The target is small ribosomal subunit protein eS24 from Methanomicrobiales.

Target sequence: MEFQITRDYRNELLNRREVHFTLAYDGATPSRAQILGKISALLNASESLVVLDSMKKQFGTMELRGVARIYDDEESLKMTERDYLIKRSAPKAAEAE

Starting nanobody, numbered sequentially along the chain: EVQLLESGGGEVQPGGSLRLSCAASGFTISTAVMSWYRQAPGKQREWVSTIVRNGNAFYAESVKGRFTISRDNAKNTLYLQMSSLRAEDTAVYYCAKENLGYSPYGSPARTYWGQGTLVTVKP

All structures and binding changes here are computed predictions, not laboratory measurements.

Problem. In the binder's CDR3, the backbones of Ser107 and Thr111 hydrogen-bond to target Gln4 and Glu2, respectively. Is the nanobody a worse binder after S107T/T111V?

Solution. No, it is predicted to bind better, and becomes the incumbent, the design on which we build. Thr107 keeps its bond, Val111 now packs against target Glu2, and binder Tyr102 and Ser103 gain hydrogen bonds to target Asp8 and Ile5. Neither replacement can be credited alone.

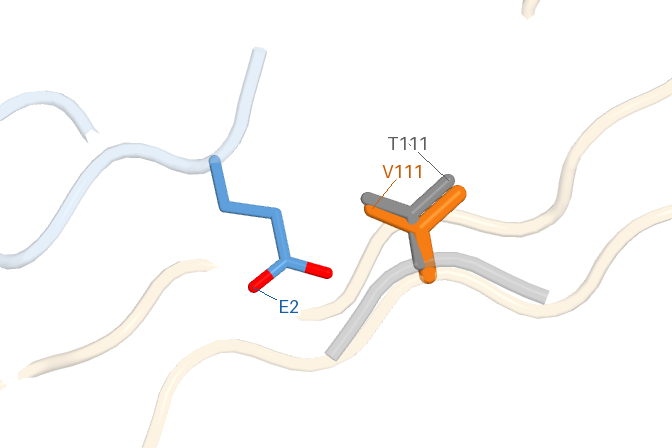
T111V beside target Glu2, with the old side chain gray, the new one orange and the target blue. The close-ups each come from a single predicted structure, whose polar contacts are dashed; the text follows the consensus of the predictions, so the two can differ.

Problem. Binder Ser35 grazes target Lys38, Gly101 pairs backbone to backbone with target Phe3 and Ile5, and Thr107 bonds to target Gln4. Does S35D/G101Y/T107E make a weaker binder?

Solution. No, predicted binding is about unchanged, and the incumbent stays. Asp35 forms a salt bridge with target Lys38, which loses its bond to binder Tyr37, while positions 101 and 107 give up their backbone bonds. The new charge pair may offset these losses.

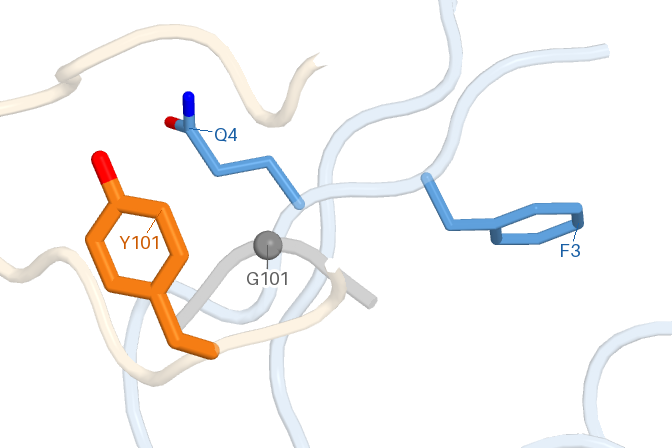
G101Y with target Phe3 and Gln4.

Problem. In CDR2, Asn56 hydrogen-bonds to Asn44 in a target loop. Does N56S weaken or strengthen binding?

Solution. It weakens predicted binding and is dropped. Ser56 only brushes target Asn44, probably because serine is too short to make the amide's hydrogen bond.

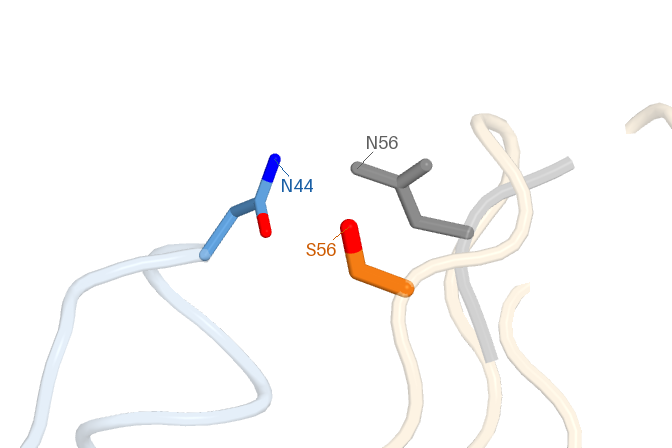
N56S beside target Asn44.

Problem. Binder Leu100 rests on a hydrophobic patch of target Phe3, Ile5 and Leu42, while the Thr107 backbone holds target Gln4. Is there any binding benefit from L100I/T107G?

Solution. None; the pair is a predicted liability. Ile100 misses target Phe3, Gly107 loses the bond to target Gln4, and binder Tyr102 leaves target Asp8. Glycine may loosen the loop, but this mutant cannot separate the two replacements.

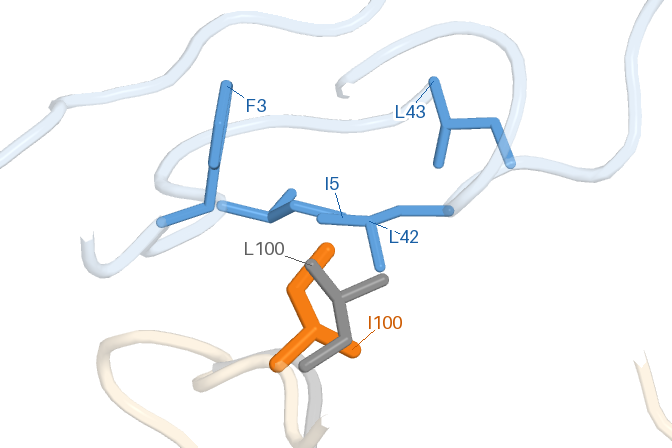
L100I among target Phe3, Ile5, Leu42 and Leu43.

Problem. Binder Asn54 lightly touches target Asn44, and Gly101 pairs with the target strand at Phe3 and Ile5. Would N54K/G101N be worth keeping?

Solution. No, modelled binding declines. Lys54 gains nothing. Asn101 leans on target Gln4 and keeps the Ile5 bond but loses the one to Phe3, and binder Ser103 loses hydrogen bonds too. A side chain at 101 may distort the strand pairing.

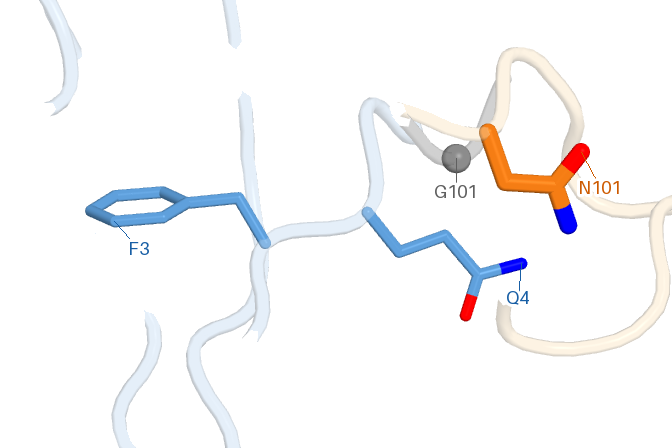
G101N with target Phe3 and Gln4.

Problem. Next to binder Gly101, Tyr102 contacts target Ile5 and Asp8, and Ser103 hydrogen-bonds to target Gln4 and Ile5. Is the G101Y/Y102F/S103T mutant a worse binder than the incumbent?

Solution. Yes, it is predicted to bind worse. Tyr101 loses the backbone pairing, Phe102 shifts to target Thr6, and Thr103 has no lasting contact. The added bulk at 101 and 103 plausibly pushes the loop off the strand.

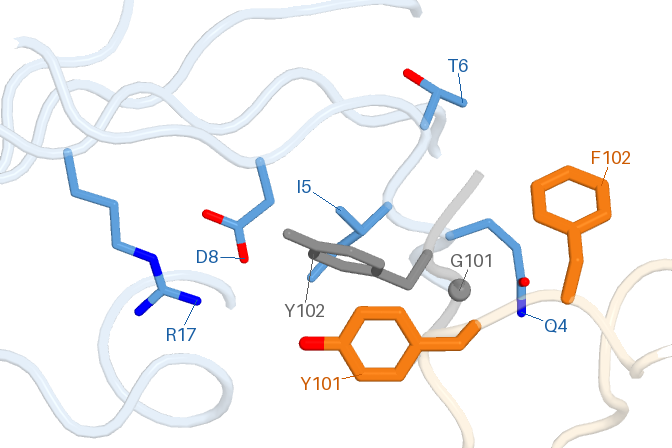
Y102F and G101Y near target Gln4, Ile5, Thr6 and Asp8, with the old binder laid onto the new pose.

Problem. Binder Leu100 covers the hydrophobic patch, Gly101 pairs with the strand, and Pro104 lies against target Thr6. Does L100V/G101S/P104I make a weaker binder?

Solution. Yes, a weaker one by prediction. Val100 still reaches the whole patch, but Ser101 bonds only to target Ile5, and Ile104 finds no stable partner. Exchanging glycine and proline, both unusual in backbone geometry, may reshape the loop.

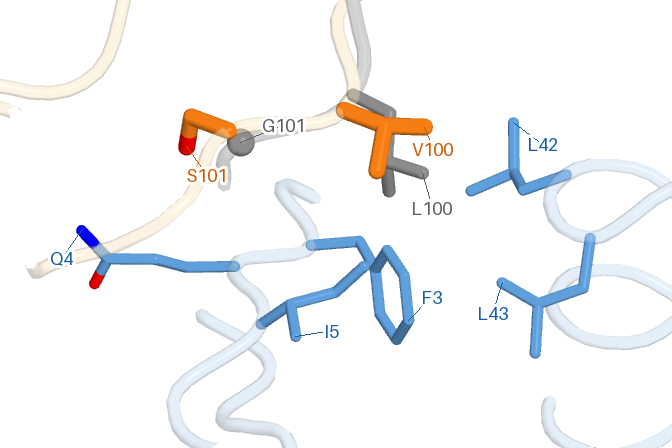
L100V and G101S with target Phe3, Gln4, Ile5 and Leu42.

Problem. Val52 in CDR2 sits against target Asn44, and binder Ser103 bonds to target Gln4 and Ile5. Does V52K/S103A weaken or strengthen binding?

Solution. It greatly weakens predicted binding. The binder cannot be placed reliably, so contacts offer no explanation. Crowding a charge into the interface and removing a hydrogen-bonding hydroxyl are both possible causes.

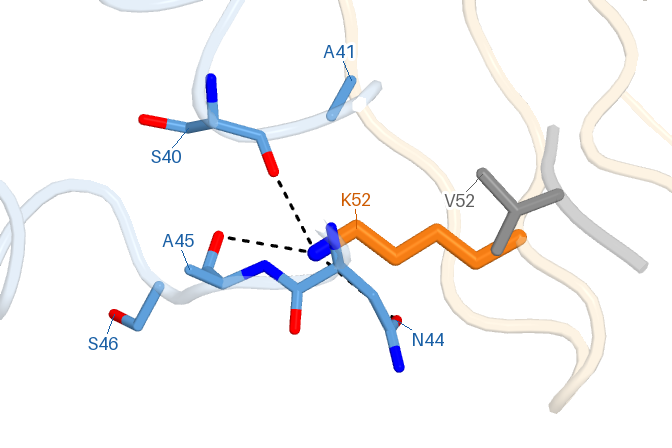
V52K near target Ser40, Ala41 and Asn44.

Problem. Binder Leu100 touches target Phe3, Ile5 and Leu42, and Tyr102 touches target Ile5 and Asp8. Does L100G/Y102D bring any benefit?

Solution. None; it is a severe predicted liability. Gly100 scarcely reaches target Leu42, Asp102 disengages, and even the unchanged Gly101 loses its backbone pairing. Lost hydrophobic packing is a likely cost, and target Asp8 may repel the new carboxylate.

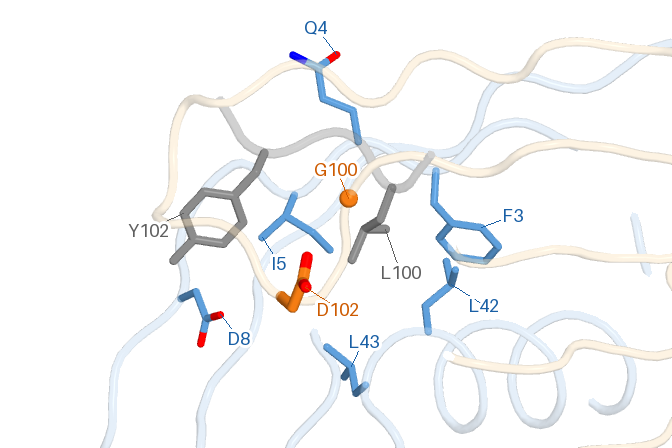
L100G and Y102D with target Phe3, Ile5, Asp8 and Leu42.

Problem. Binder Asn54 grazes target Asn44, Phe58 lies across target Ser40, Ala41 and Asn44, and Val111 meets target Glu2. Would N54E/F58T/V111K be worth keeping?

Solution. No, computed binding falls sharply, leaving no trustworthy pose. Threonine probably cannot cover the end of the helix as a phenyl ring does, though either new charge could share the blame.

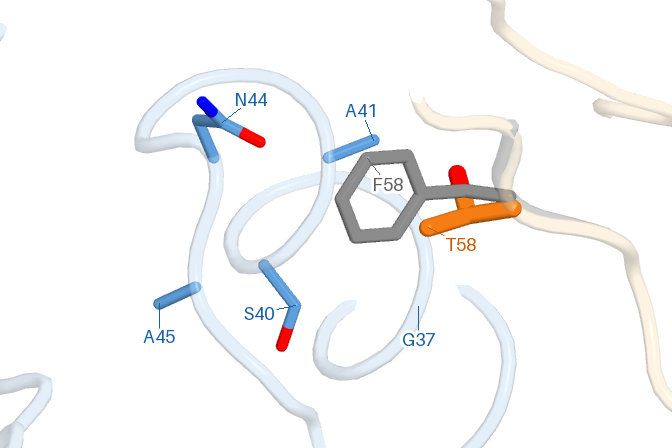
F58T near target Ser40, Ala41 and Asn44, with the mutant laid onto the earlier design's pose.

Problem. Return to binder Leu100, on target Phe3, Ile5 and Leu42. Is the nanobody worse than the incumbent after L100I alone?

Solution. No, it is predicted to bind better and becomes the incumbent. Ile100 keeps the whole patch and binder Ala109 gains contact with target Glu2, although Tyr102 lets go of target Asp8. Isoleucine's beta branching may suit an extended backbone. The earlier decline with L100I/T107G now points to Gly107, at least alongside Ile100.

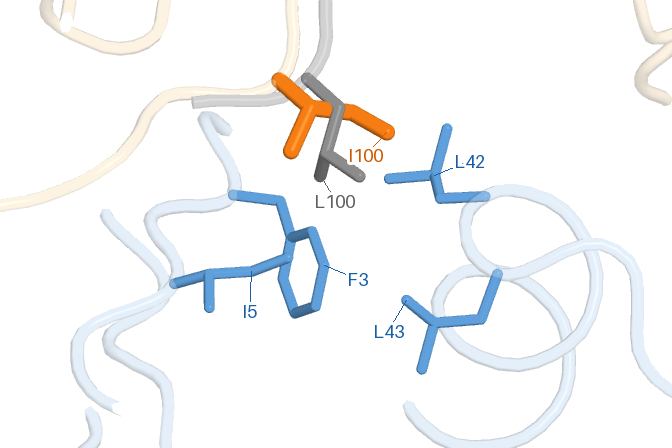
L100I with target Phe3, Ile5, Leu42 and Leu43.

Problem. Binder Phe58 covers the helix end, Gly101 pairs with the strand, and Arg110 skims target Glu2. Does F58Y/G101P/R110K make a weaker binder?

Solution. Yes, a far weaker one in the prediction. Tyr58 adds hydrogen bonds to target Asn44 and Ala45, but Pro101 and Ser103 lose the strand pairing and Lys110 makes no consistent contact. Proline has no backbone NH to donate, which probably outweighs any gain at 58.

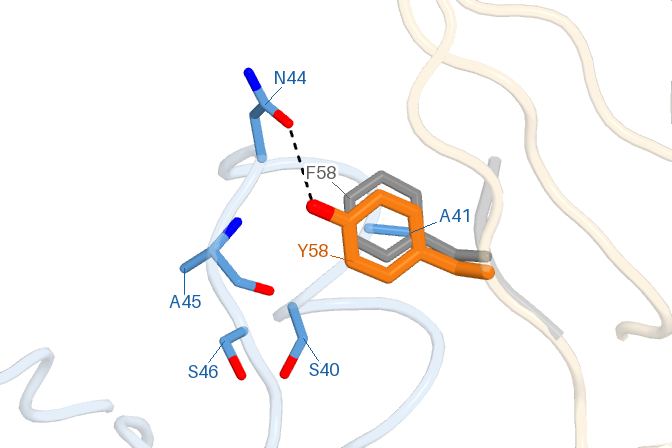
F58Y with target Ser40, Ala41, Asn44 and Ala45.

Problem. Binder Asn54 hardly reaches target Asn44, Tyr102 rests on target Ile5 and bonds through its backbone to target Gln4, and Tyr105 has no regular partner. Does N54D/Y102N/Y105S weaken or strengthen binding?

Solution. It strengthens predicted binding, and all three replacements join the incumbent. Asp54 hydrogen-bonds to target Asn44, Asn102 only brushes the strand, and Ser105 stays free. Binder Pro104 and Thr107 engage target Thr6 and Gln4. The carboxylate is a good acceptor for an amide, and shedding bulky rings may let CDR3 settle.

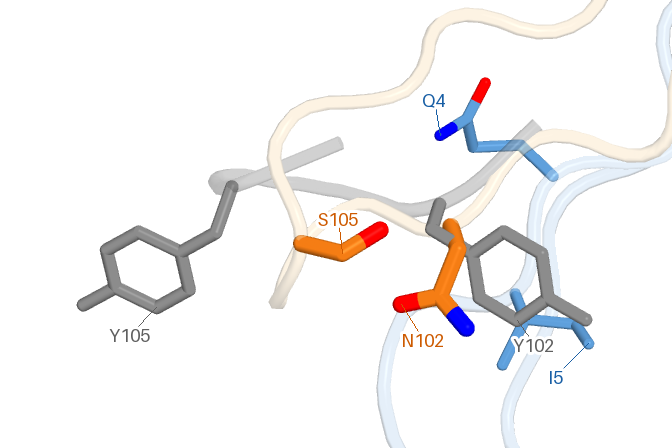
Y102N and Y105S with target Gln4 and Ile5.

Problem. Binder Asn102 makes only glancing contact with target Gln4 and Ile5. Is there any benefit from the reversal N102Y?

Solution. None; it is a large predicted liability. Tyr102 packs against target Ile5 again, but Gly101 loses its bond to target Phe3, and Pro104 and Ala109 lose packing. In this background asparagine matters despite touching little, perhaps through the loop shape it allows.

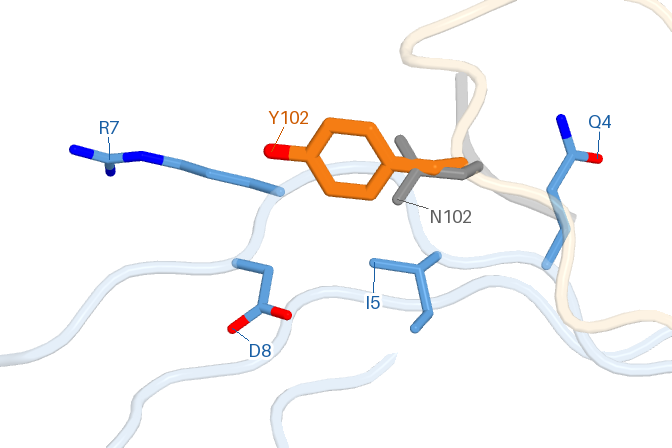
N102Y near target Gln4, Ile5, Arg7 and Asp8.

Problem. Binder Val52 lies against target Asn44. Would V52F be worth keeping?

Solution. Not especially; predicted binding barely changes, so valine stays. Phe52 meets the same target residue, suggesting room for a ring but little for it to gain.

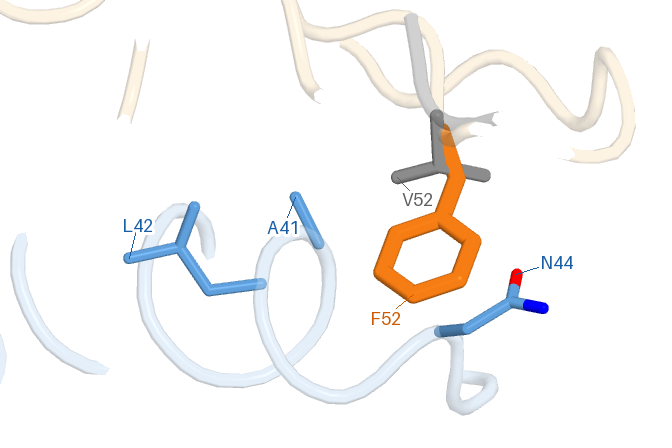
V52F with target Ala41, Leu42 and Asn44.

Problem. Binder Ser103 hydrogen-bonds to target Gln4 and the backbone of Ile5. Is the nanobody a worse binder after S103D?

Solution. Yes, it is expected to bind far worse. Asp103 comes away from the target, Ile100 and Gly101 lose target Phe3, and Pro104 loses target Thr6. Aspartate is larger, charged and unable to donate a hydrogen bond as serine's hydroxyl does, which likely unseats the loop.

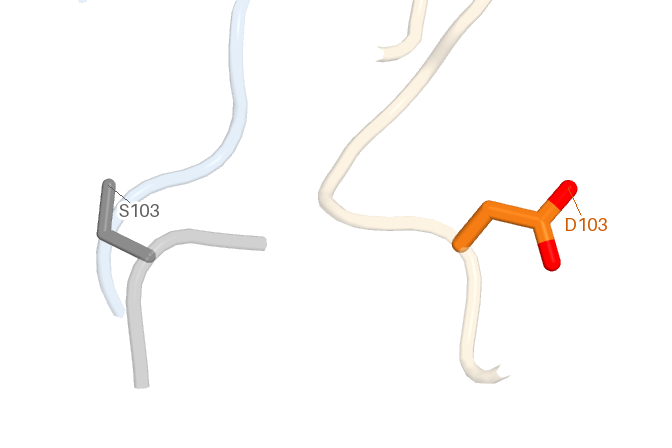
S103D, with the old binder laid onto the new pose and no target residue near enough to draw.

The best design overall is the last incumbent, N54D/L100I/Y102N/Y105S/S107T/T111V. It has a confidently modelled interface and is predicted to bind far better than the starting nanobody.

Final sequence: EVQLLESGGGEVQPGGSLRLSCAASGFTISTAVMSWYRQAPGKQREWVSTIVRDGNAFYAESVKGRFTISRDNAKNTLYLQMSSLRAEDTAVYYCAKENIGNSPSGTPARVYWGQGTLVTVKP

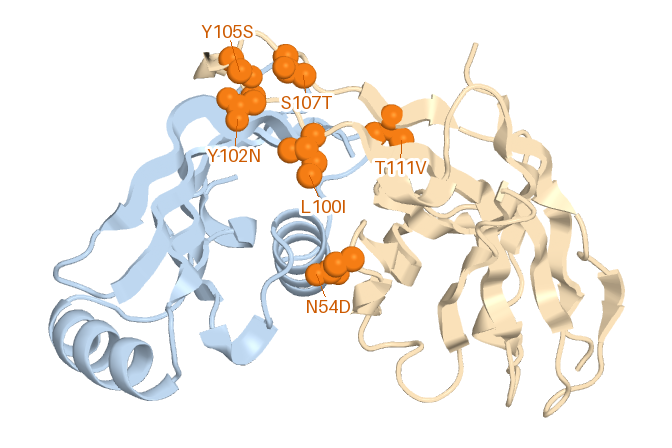
The final complex, with the target pale blue, the binder pale orange and side chains that differ from the start as orange spheres.

What, then, does this target want? The predictions favor a CDR3 laid along the target strand from Glu2 to Thr6. That means a hydrophobic residue at binder position 100, preferably isoleucine, glycine at 101 for backbone pairing, asparagine rather than tyrosine at 102 in the final loop, and serine's small hydroxyl at 103. Binder Pro104, Thr107, Ala109 and Val111 extend this contact.

Around the target's helix and adjoining loop, they favor binder Val52 and the Phe58 ring for packing, with Asp54 and Asn56 hydrogen-bonding to target Asn44. Binder Tyr37, Trp47 and Glu98 surround target Lys38, and binder Lys64 pairs with target Glu47, though no mutant tests these positions.

The predictions argue against shortening Asn56, putting aspartate at 103 or putting glycine at 107. Less certainly, since the replacements come in groups, they disfavor glycine at 100, any side chain at 101, lysine at 52 and loss of the ring at 58. A new side-chain contact seldom makes up for disturbed backbone pairing.